The target is a CopG family transcriptional regulator.

Target sequence: MSEPTGKYSITMPRDIAEAAKARSGPSGLSAYVAAAVARQIERDNLNEIIQVAEAEHGPVSDEEIQSARDQLHRARSQQQTQGGANAA

Starting antibody Fv, numbered sequentially along each chain: VH: QVQLVQSGAEVKKPGASVKVSCKASGYNFTLFLISWVRQAPGQGIEWMGWINPYNGNTNYAQKVQGRVTMTTDRSTSTAYMDLRSLRSDDTAVYYCARSLYRSRGGVLLPVGMSVWGQGTTVTVSS VL: DVVMTQSPLSLPVTLGQPASISCRSSQSLLDSKGNNELNWFQQRPGQSPRRLIYKASKRFSGVPDRFSGSGSGTDFTLKISRVEAEDVGFYYCMQTLQLPLTFGGGTKVEIK

A model of the two together, with the target as the first chain:
């Protein structure tokens, strides 16, 4: 399976960039940053699900939160293995 | 602003098919179900099924099982409902709605339908 | 399938007067947590449905406080304390306890 990648340029505070470089393993800085961004995206998505659920159906149980987290984790893994199409 | 915008009205003959689109904006399309319902003239509302844009899984009401296919295109944030072998009693306004769901024991149960498309009138006449 | 029965089918009301709509389910809508999985929707002429009430009695965001829901188990009521001109349209109950999701037949509210 191929995994499409793109080249992007970003600017970061120097201390954060150097800490990320220092913590990067054999996979390098790009892999470290990609993993960190993926985790942040999952957190943002989970927060969106919870906010909508609480507004539309009331309090969300821990079981429901964990189920949403598990589904987001599987979706991210599927996107990484399927290749190709961006949502835009 | 969260919205669902549906495709325009359709006139079809019995035996034909119709494909209604539902374009989502203002939220992350993959995080919630899309339910489809219909409302025949002078009648109540009938749930047809849901699709999960996150993985493509579907659940169809028994009355339309075998005649309906629901799909999504994540790149355009669009859901589709394809109803085949049309009959005159399929004449209705078809709605898509964003549904929150709860998952327990492998069953997804839609528990909120607070954002609706504007509706698509499908007329089936011989 | 859970059968949802509404009454009345047609409800003419005078502006400023109360309106009351009944919904009955063929089985209890209480879930294992004690919540009634019953919703109320409003459909104004020419518009898509709008959610009013969830969990039988809880008002959805942005819904005026003249709308209230009550009931438990199999018998539910939607009340409009003082009907306004904008309240004209159809009202539906819907259960979310189990699939398929099922709706009541609807109640047409109109001004006398």
């Amino acid at each position: 399976m191929s995994e499409p990648t793109g080249k992007y340029s970003i600017t970061m505070p120097r201390d954060i960039a150097e800490a990320a470089k220092a913590r990067s393993g054999p996979s390098g800085l790009s892999a470290y940053v990609a993993a960190a961004v993926a985790r942040q995206i999952e957190r943002d998505n989970l927060n969106e699900i919870i906010q909508v659920a609480e507004a539309e159906h009331g309090p969300v149980s821990d079981e429901e939160i964990q189920s949403a987290r598990d589904q987001l984790h599987r979706a991210r893994s599927q996107q990484q293995t399927q290749g190709g199409a961006n949502a835009a | 602003q969260v919205q669902l915008v549906q495709s325009g009205a359709e006139v079809k003959k019995p035996g034909a098919s119709v494909k209604v689109s539902c374009k989502a904006s203002g939220y992350n399309f993959t995080l919630f179900l899309i339910s489809w319902v219909r409302q025949a003239p002078g009648q109540g509302i009938e749930w047809m099924g849901w699709i999960n844009p996150y993985n493509g899984n579907t659940n169809y009401a028994q009355k339309v099982q075998g005649r309906v296919t629901m799909t999504t295109d994540r790149s355009t944030s669009t859901a589709y409902m394809d109803l085949r072998s049309l009959r005159s009693d399929d004449t209705a306004v078809y709605y898509c709605a964003r549904s929150l769901y709860r998952s327990r024991g492998g069953v997804l149960l839609p528990v909120g339908m607070s954002v609706w498309g504007q509706g698509t009138t499908v007329t089936v006449s011989s | 399938d859970v059968v949802m029965t509404q009454s009345p089918l047609s409800l003419p009301v005078t502006l400023g007067q109360p309106a009351s709509i009944s919904c009955r389910s063929s089985q209890s809508l209480l879930d294992s947590k004690g919540n009634n999985e019953l919703n109320w929707f409003q459909q104004r002429p020419g518009q898509s449905p709008r959610r009013l009430i969830y969990k039988a009695s809880k008002r959805f965001s942005g819904v005026p406080d003249r709308f209230s829901g009550s009931g438990s188990g199999t018998d539910f009521t939607l009340k409009i304390s003082r009907v306004e001109a904008e309240d004209v349209g159809f009202y539906y109950c819907m259960q979310t306890l189990q699939l398929p999701l099922t709706f009541g037949g609807g109640t047409k509210v109109e001004i006398k």

All structures and binding effects here are computed, not measured.

The first mutant has phenylalanine in place of heavy-chain Tyr101 and threonine in place of heavy-chain Ser114, both in CDR-H3. By the score it is level with the parent, the best design so far, which stays. The new side chains lie against target Gln71 and Glu56, as the old ones do, although the pose shifts and heavy-chain Ser103 gains a hydrogen bond to Gln71.

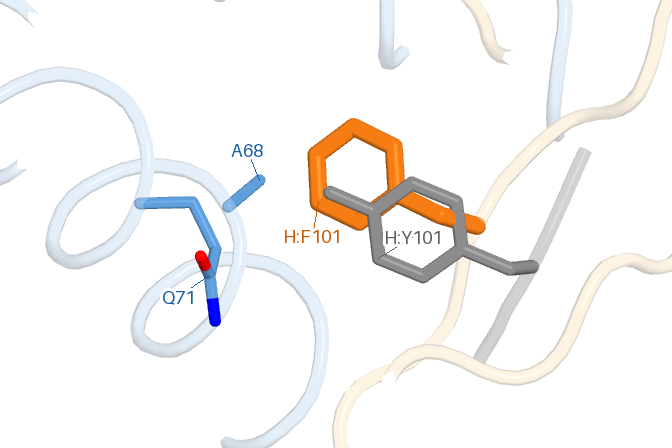
Heavy-chain Tyr101 to phenylalanine beside target Ala68 and Gln71, with the old side chain gray, the new one orange and the target blue. Each close-up shows one of several predicted models, with close polar atoms joined by dashes; the text goes by what most predictions agree on, which may be fewer bonds.

Isoleucine in place of heavy-chain Val111 (CDR-H3), with glutamine in place of light-chain Phe60 (CDR-L2), leaves the score about the same, and neither is kept. Position 111 trades packing on target His57 for a backbone hydrogen bond to it. Gln60 only grazes target Ala55 and Glu56, where the ring rested on Glu56.

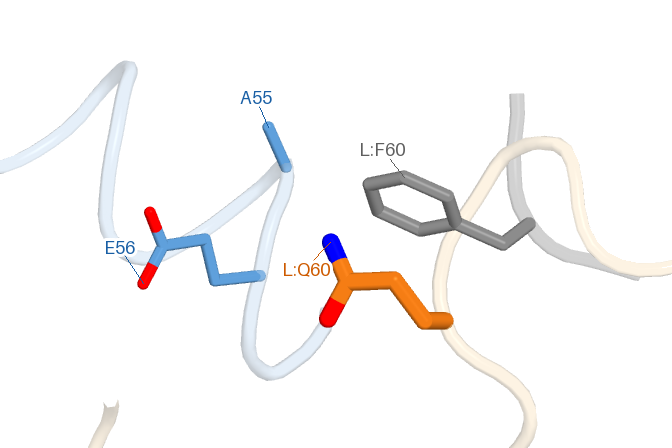
Light-chain Phe60 to glutamine, with target Ala55 and Glu56.

Aspartate in place of heavy-chain Asn55 (CDR-H2) is superior by the score and becomes the parent. The asparagine brushes target Gln78, and the aspartate brushes Gln71, Ala75, Gln79 and Ala88. Such faint contacts do not explain the gain, though a negative charge may suit a stretch that includes target Arg74.

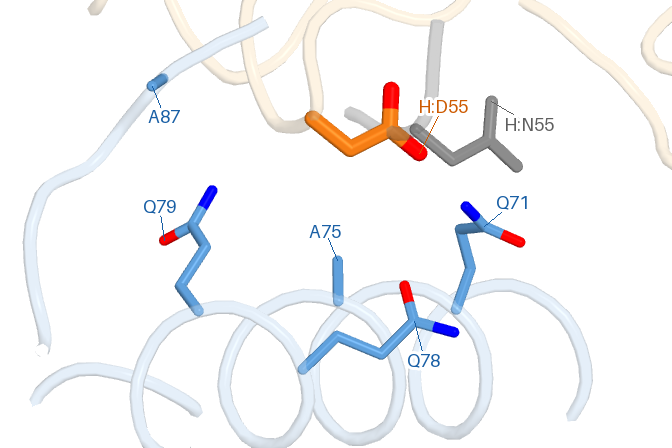
Heavy-chain Asn55 to aspartate, with target Gln71, Ala75, Gln78 and Gln79 among the residues drawn.

With lysine in place of heavy-chain Leu100 (CDR-H3), the mutant is inferior by the score. Leucine sits against target Val52, Ala53 and Glu56, whereas the lysine version cannot be placed reliably. Burying a charge on this largely nonpolar patch probably costs more than the nearby glutamate repays.

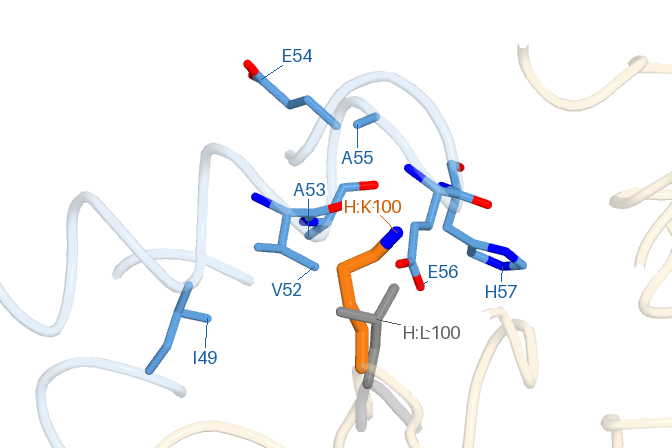
Heavy-chain Leu100 to lysine, overlaid on the parent's pose, with target Ile49 and Val52 through His57.

Leucine in place of heavy-chain Asn28 (CDR-H1) is far inferior by the score. Asn28 makes a backbone hydrogen bond with target Glu48, and the mutant has no dependable pose. A backbone bond need not depend on the side chain, so the cause is unclear; asparagine may help shape the loop.

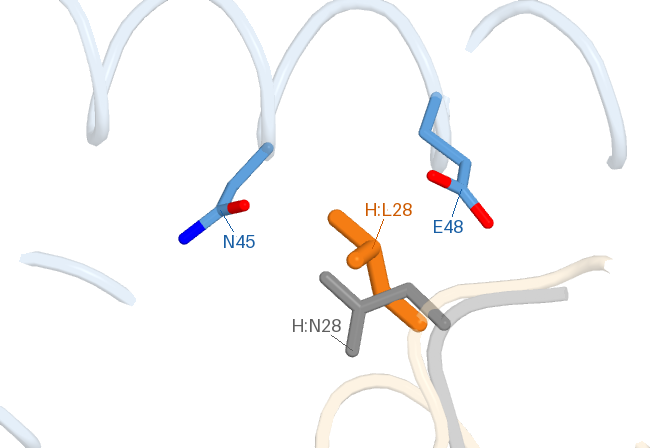
Heavy-chain Asn28 to leucine, with target Asn45 and Glu48.

Next come alanine in place of heavy-chain Tyr54 (CDR-H2) and isoleucine in place of heavy-chain Leu100. The pair is superior by the score, and both carry forward. Tyr54 lies against target Leu72 and Ala75, with a backbone hydrogen bond to Gln79, while alanine only skims Ala75 and Gln79. Ile100 keeps leucine's partners and adds target His57, and heavy-chain Arg102 gains a salt bridge to target Glu64. The branched side chain may fit the helix better, but neither replacement can be credited alone.

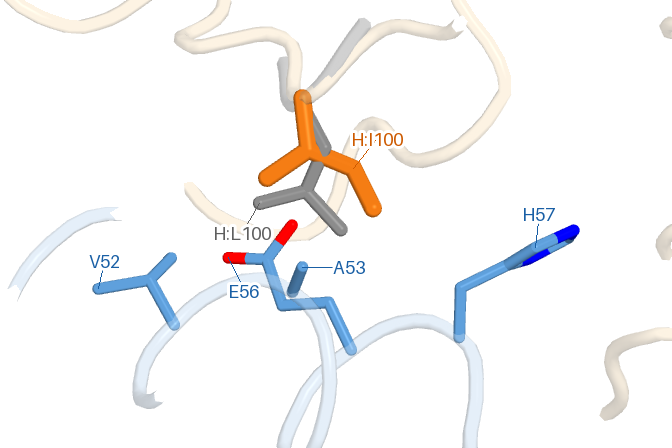
Heavy-chain Leu100 to isoleucine, with target Val52, Ala53, Glu56 and His57.

Arginine in place of heavy-chain Gly112 (CDR-H3) gives a mutant that the score rates far inferior. Glycine just reaches target Glu56, so a salt bridge might seem possible, yet no convincing pose emerges. The loop probably needs glycine's small size or backbone freedom.

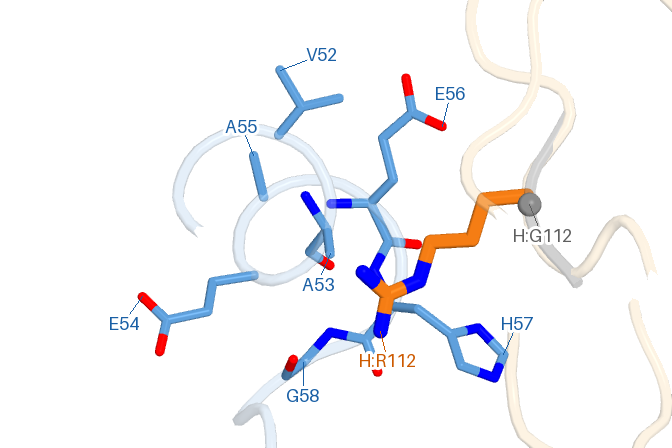
Heavy-chain Gly112 to arginine, overlaid on the parent's pose, with target Val52 through Gly58.

Glutamate in place of light-chain Tyr54, a framework residue, is also far inferior by the score. Like tyrosine, it contacts target His57, and it even adds a hydrogen bond there, while heavy-chain Ser114 gains one to target Glu56. However, heavy-chain Phe32 loses its packing on target Glu48, and Ile100 comes away from Val52 and Glu56. Swapping a ring for an acid near this acidic helix seems to loosen the wider fit.

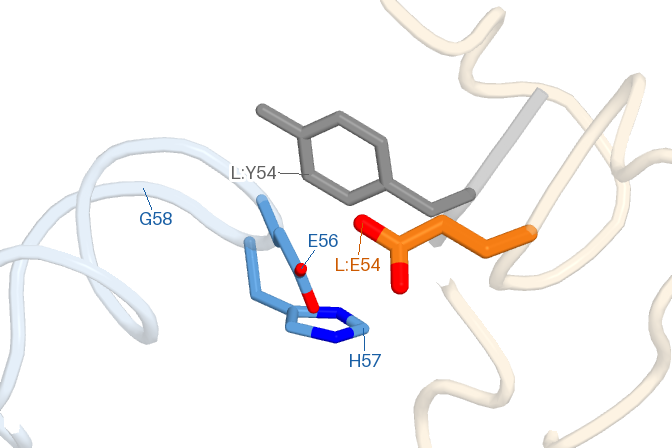
Light-chain Tyr54 to glutamate, with target Glu56, His57 and Gly58.

Putting valine in place of heavy-chain Phe32 (CDR-H1) makes the design far inferior by the score. The ring covers target Glu48, Ile49 and Val52, and without it the pose is uncertain. Valine is hydrophobic too, but presumably too short to span these turns of helix.

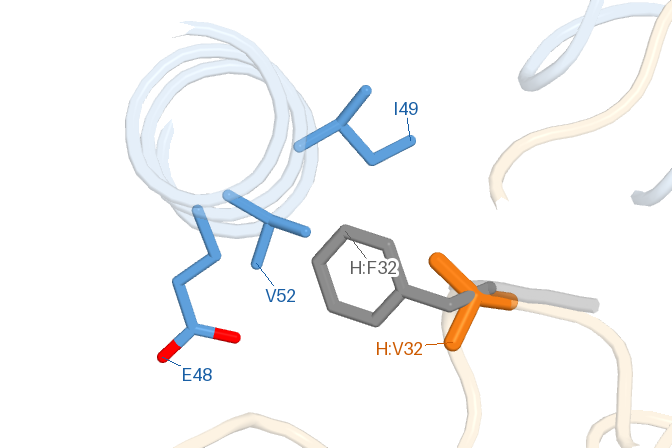
Heavy-chain Phe32 to valine, with target Glu48, Ile49 and Val52.

Another mutant has phenylalanine in place of heavy-chain Arg98 and valine in place of heavy-chain Leu108, both in CDR-H3. By the score it is far inferior. Arg98's salt bridge to target Glu56 gives way to a ring against Val52, and position 108 loses its hold on target Gln71. Ser114 gains a hydrogen bond to Glu56, but those from heavy-chain Val111 to target His57 and light-chain Lys33 to target Ser61 disappear. The salt bridge is a plausible culprit, though the two replacements cannot be separated.

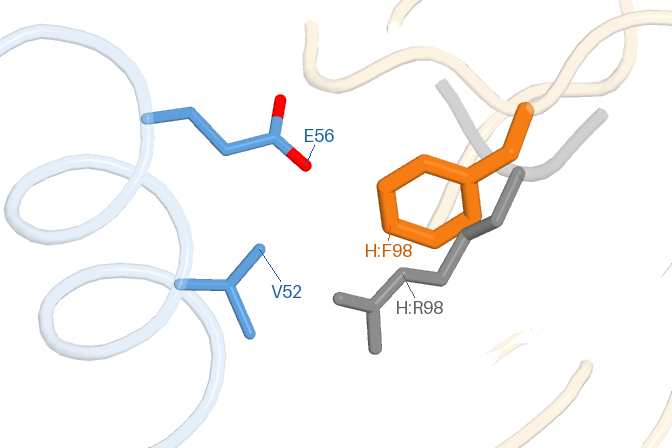
Heavy-chain Arg98 to phenylalanine, with target Val52 and Glu56.

Histidine in place of light-chain Phe60 makes no real difference to the score and is not adopted. Either ring rests on target Glu56, and light-chain Tyr54 picks up contact with target Gly58. Together with the glutamine mutant, this suggests a tolerant position.

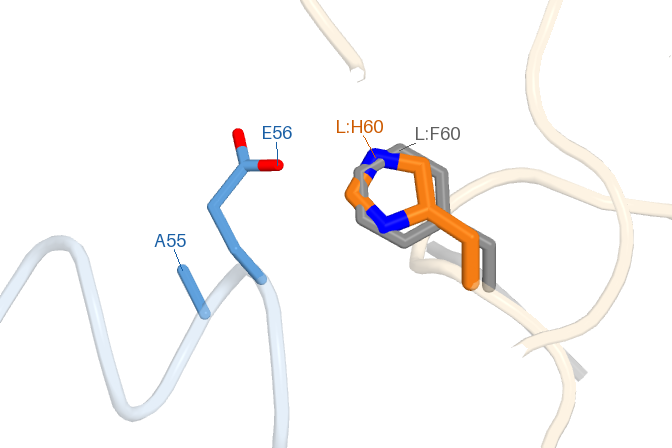
Light-chain Phe60 to histidine, with target Ala55 and Glu56.

Phenylalanine in place of heavy-chain Val111 and leucine in place of heavy-chain Met113, both in CDR-H3, are together inferior by the score. Phe111 retains valine's packing and backbone hydrogen bond with target His57, while position 113 loses a faint contact with Glu56. Ser114 again bonds to Glu56, but Ile100 leaves target Val52, the Arg102 salt bridge breaks, and light-chain Glu37 loses its hydrogen bond to His57. Either crowding or a reshaped loop could be responsible.

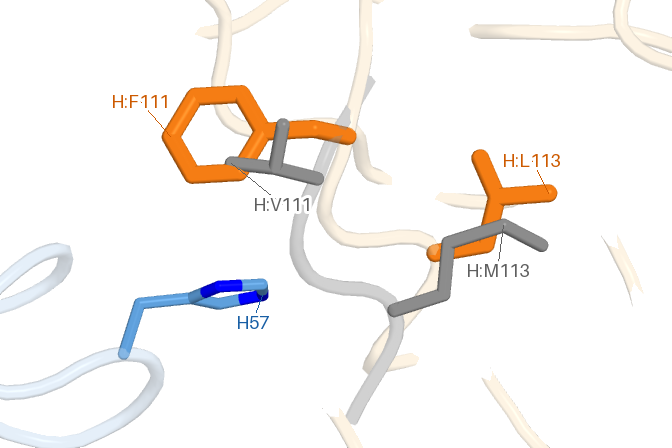
Heavy-chain Val111 to phenylalanine and Met113 to leucine, with target His57.

With threonine in place of heavy-chain Ile100 and histidine in place of light-chain Glu37 (CDR-L1), the score is essentially unchanged, so the parent stands. Thr100 stays against target Val52 and Glu56, drops Ala53, and hydrogen-bonds to His57, which position 37 no longer does. Light-chain Arg51 gains a salt bridge to Glu56, while Arg102's salt bridge and Val111's backbone bond go. These and other exchanges appear to balance.

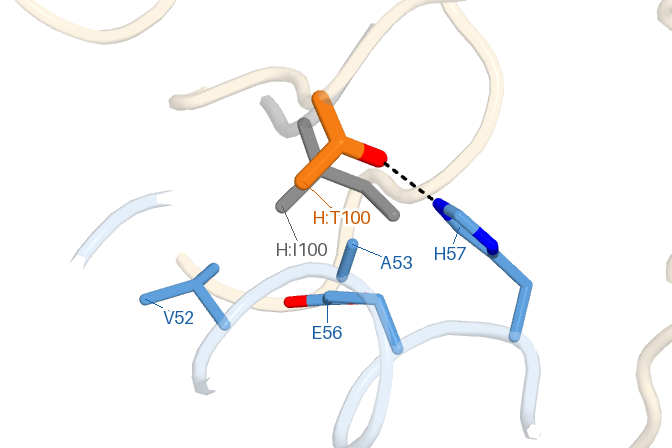
Heavy-chain Ile100 to threonine, with target Val52, Ala53, Glu56 and His57.

Phenylalanine in place of heavy-chain Leu31 (CDR-H1) is superior by the score and becomes the parent. It keeps leucine's contacts with target Asn45, Glu48 and Ile49 and also reaches Leu72, so the larger ring probably bridges two helical stretches. Heavy-chain Thr30 and Asn52 gain hydrogen bonds to target Gln71, and heavy-chain Ala54 settles against target Arg74. The gain comes despite losing the Asn28 and Phe32 contacts with Glu48 and the Arg102 salt bridge.

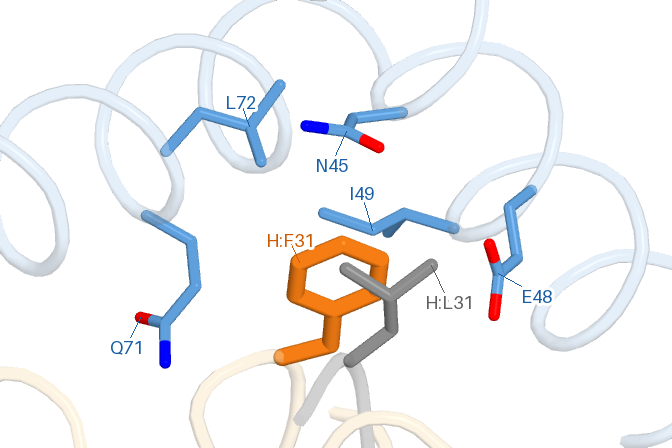
Heavy-chain Leu31 to phenylalanine, with target Asn45, Glu48, Ile49, Gln71 and Leu72.

Lysine in place of heavy-chain Arg98 is far inferior by the score. The charge is conserved, but the pose shifts and the salt bridge moves from target Glu56 to Glu54. Backbone hydrogen bonds from Val111 to target His57 and Ser114 to Glu56 vanish, as does light-chain Lys33's salt bridge to target Glu63. Arginine's reach and forked tip seem to hold the alignment.

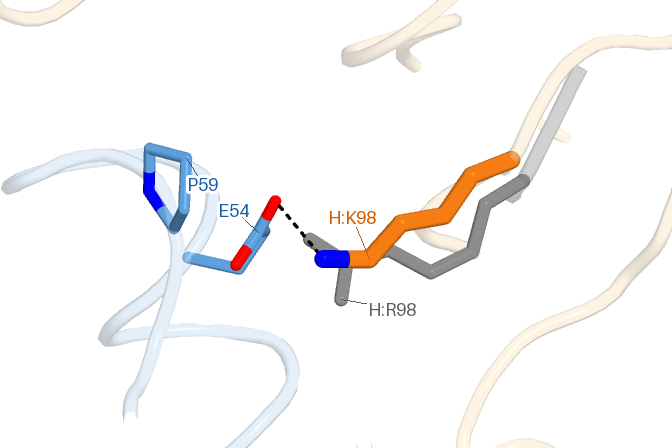
Heavy-chain Arg98 to lysine, with the parent overlaid on the new pose and target Glu54 and Pro59 drawn.

The best design carries heavy-chain Phe31, Ala54, Asp55 and Ile100. It is far superior to the start by the score, and its interface is predicted with moderate confidence.

Final sequence: VH: QVQLVQSGAEVKKPGASVKVSCKASGYNFTFFLISWVRQAPGQGIEWMGWINPADGNTNYAQKVQGRVTMTTDRSTSTAYMDLRSLRSDDTAVYYCARSIYRSRGGVLLPVGMSVWGQGTTVTVSS VL: DVVMTQSPLSLPVTLGQPASISCRSSQSLLDSKGNNELNWFQQRPGQSPRRLIYKASKRFSGVPDRFSGSGSGTDFTLKISRVEAEDVGFYYCMQTLQLPLTFGGGTKVEIK

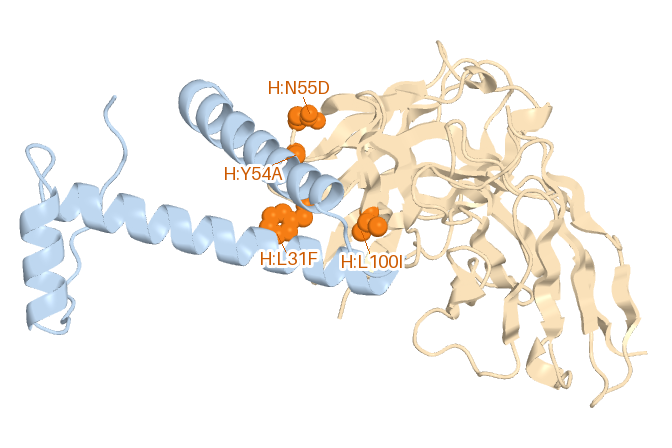
The final complex, with the target pale blue, the binder pale orange and the changed side chains as orange spheres.

Against this target, the predictions favor aromatic rings at heavy-chain 31 and 32 over target Ile49, Val52 and Leu72, and a compact, uncharged side chain such as isoleucine at heavy-chain 100. Target Glu56 and His57 form the polar center, best served by heavy-chain Arg98 and Val111 with light-chain Arg51, Tyr54 and Lys55. Around target Gln71 and Arg74, the favored design has hydrogen bonds from heavy-chain Thr30, Asn52 and Tyr101, a small residue at heavy-chain 54, and heavy-chain Asp55, which ends up salt-bridged to Arg74. Light-chain 60 looks forgiving.

The predictions argue for keeping heavy-chain Asn28 and Gly112, and against shrinking heavy-chain Phe32 or putting an acid at light-chain 54. Although this part of the target is acidic, they also disfavor lysine at heavy-chain 98 or 100: a positive charge apparently needs the right shape and position too.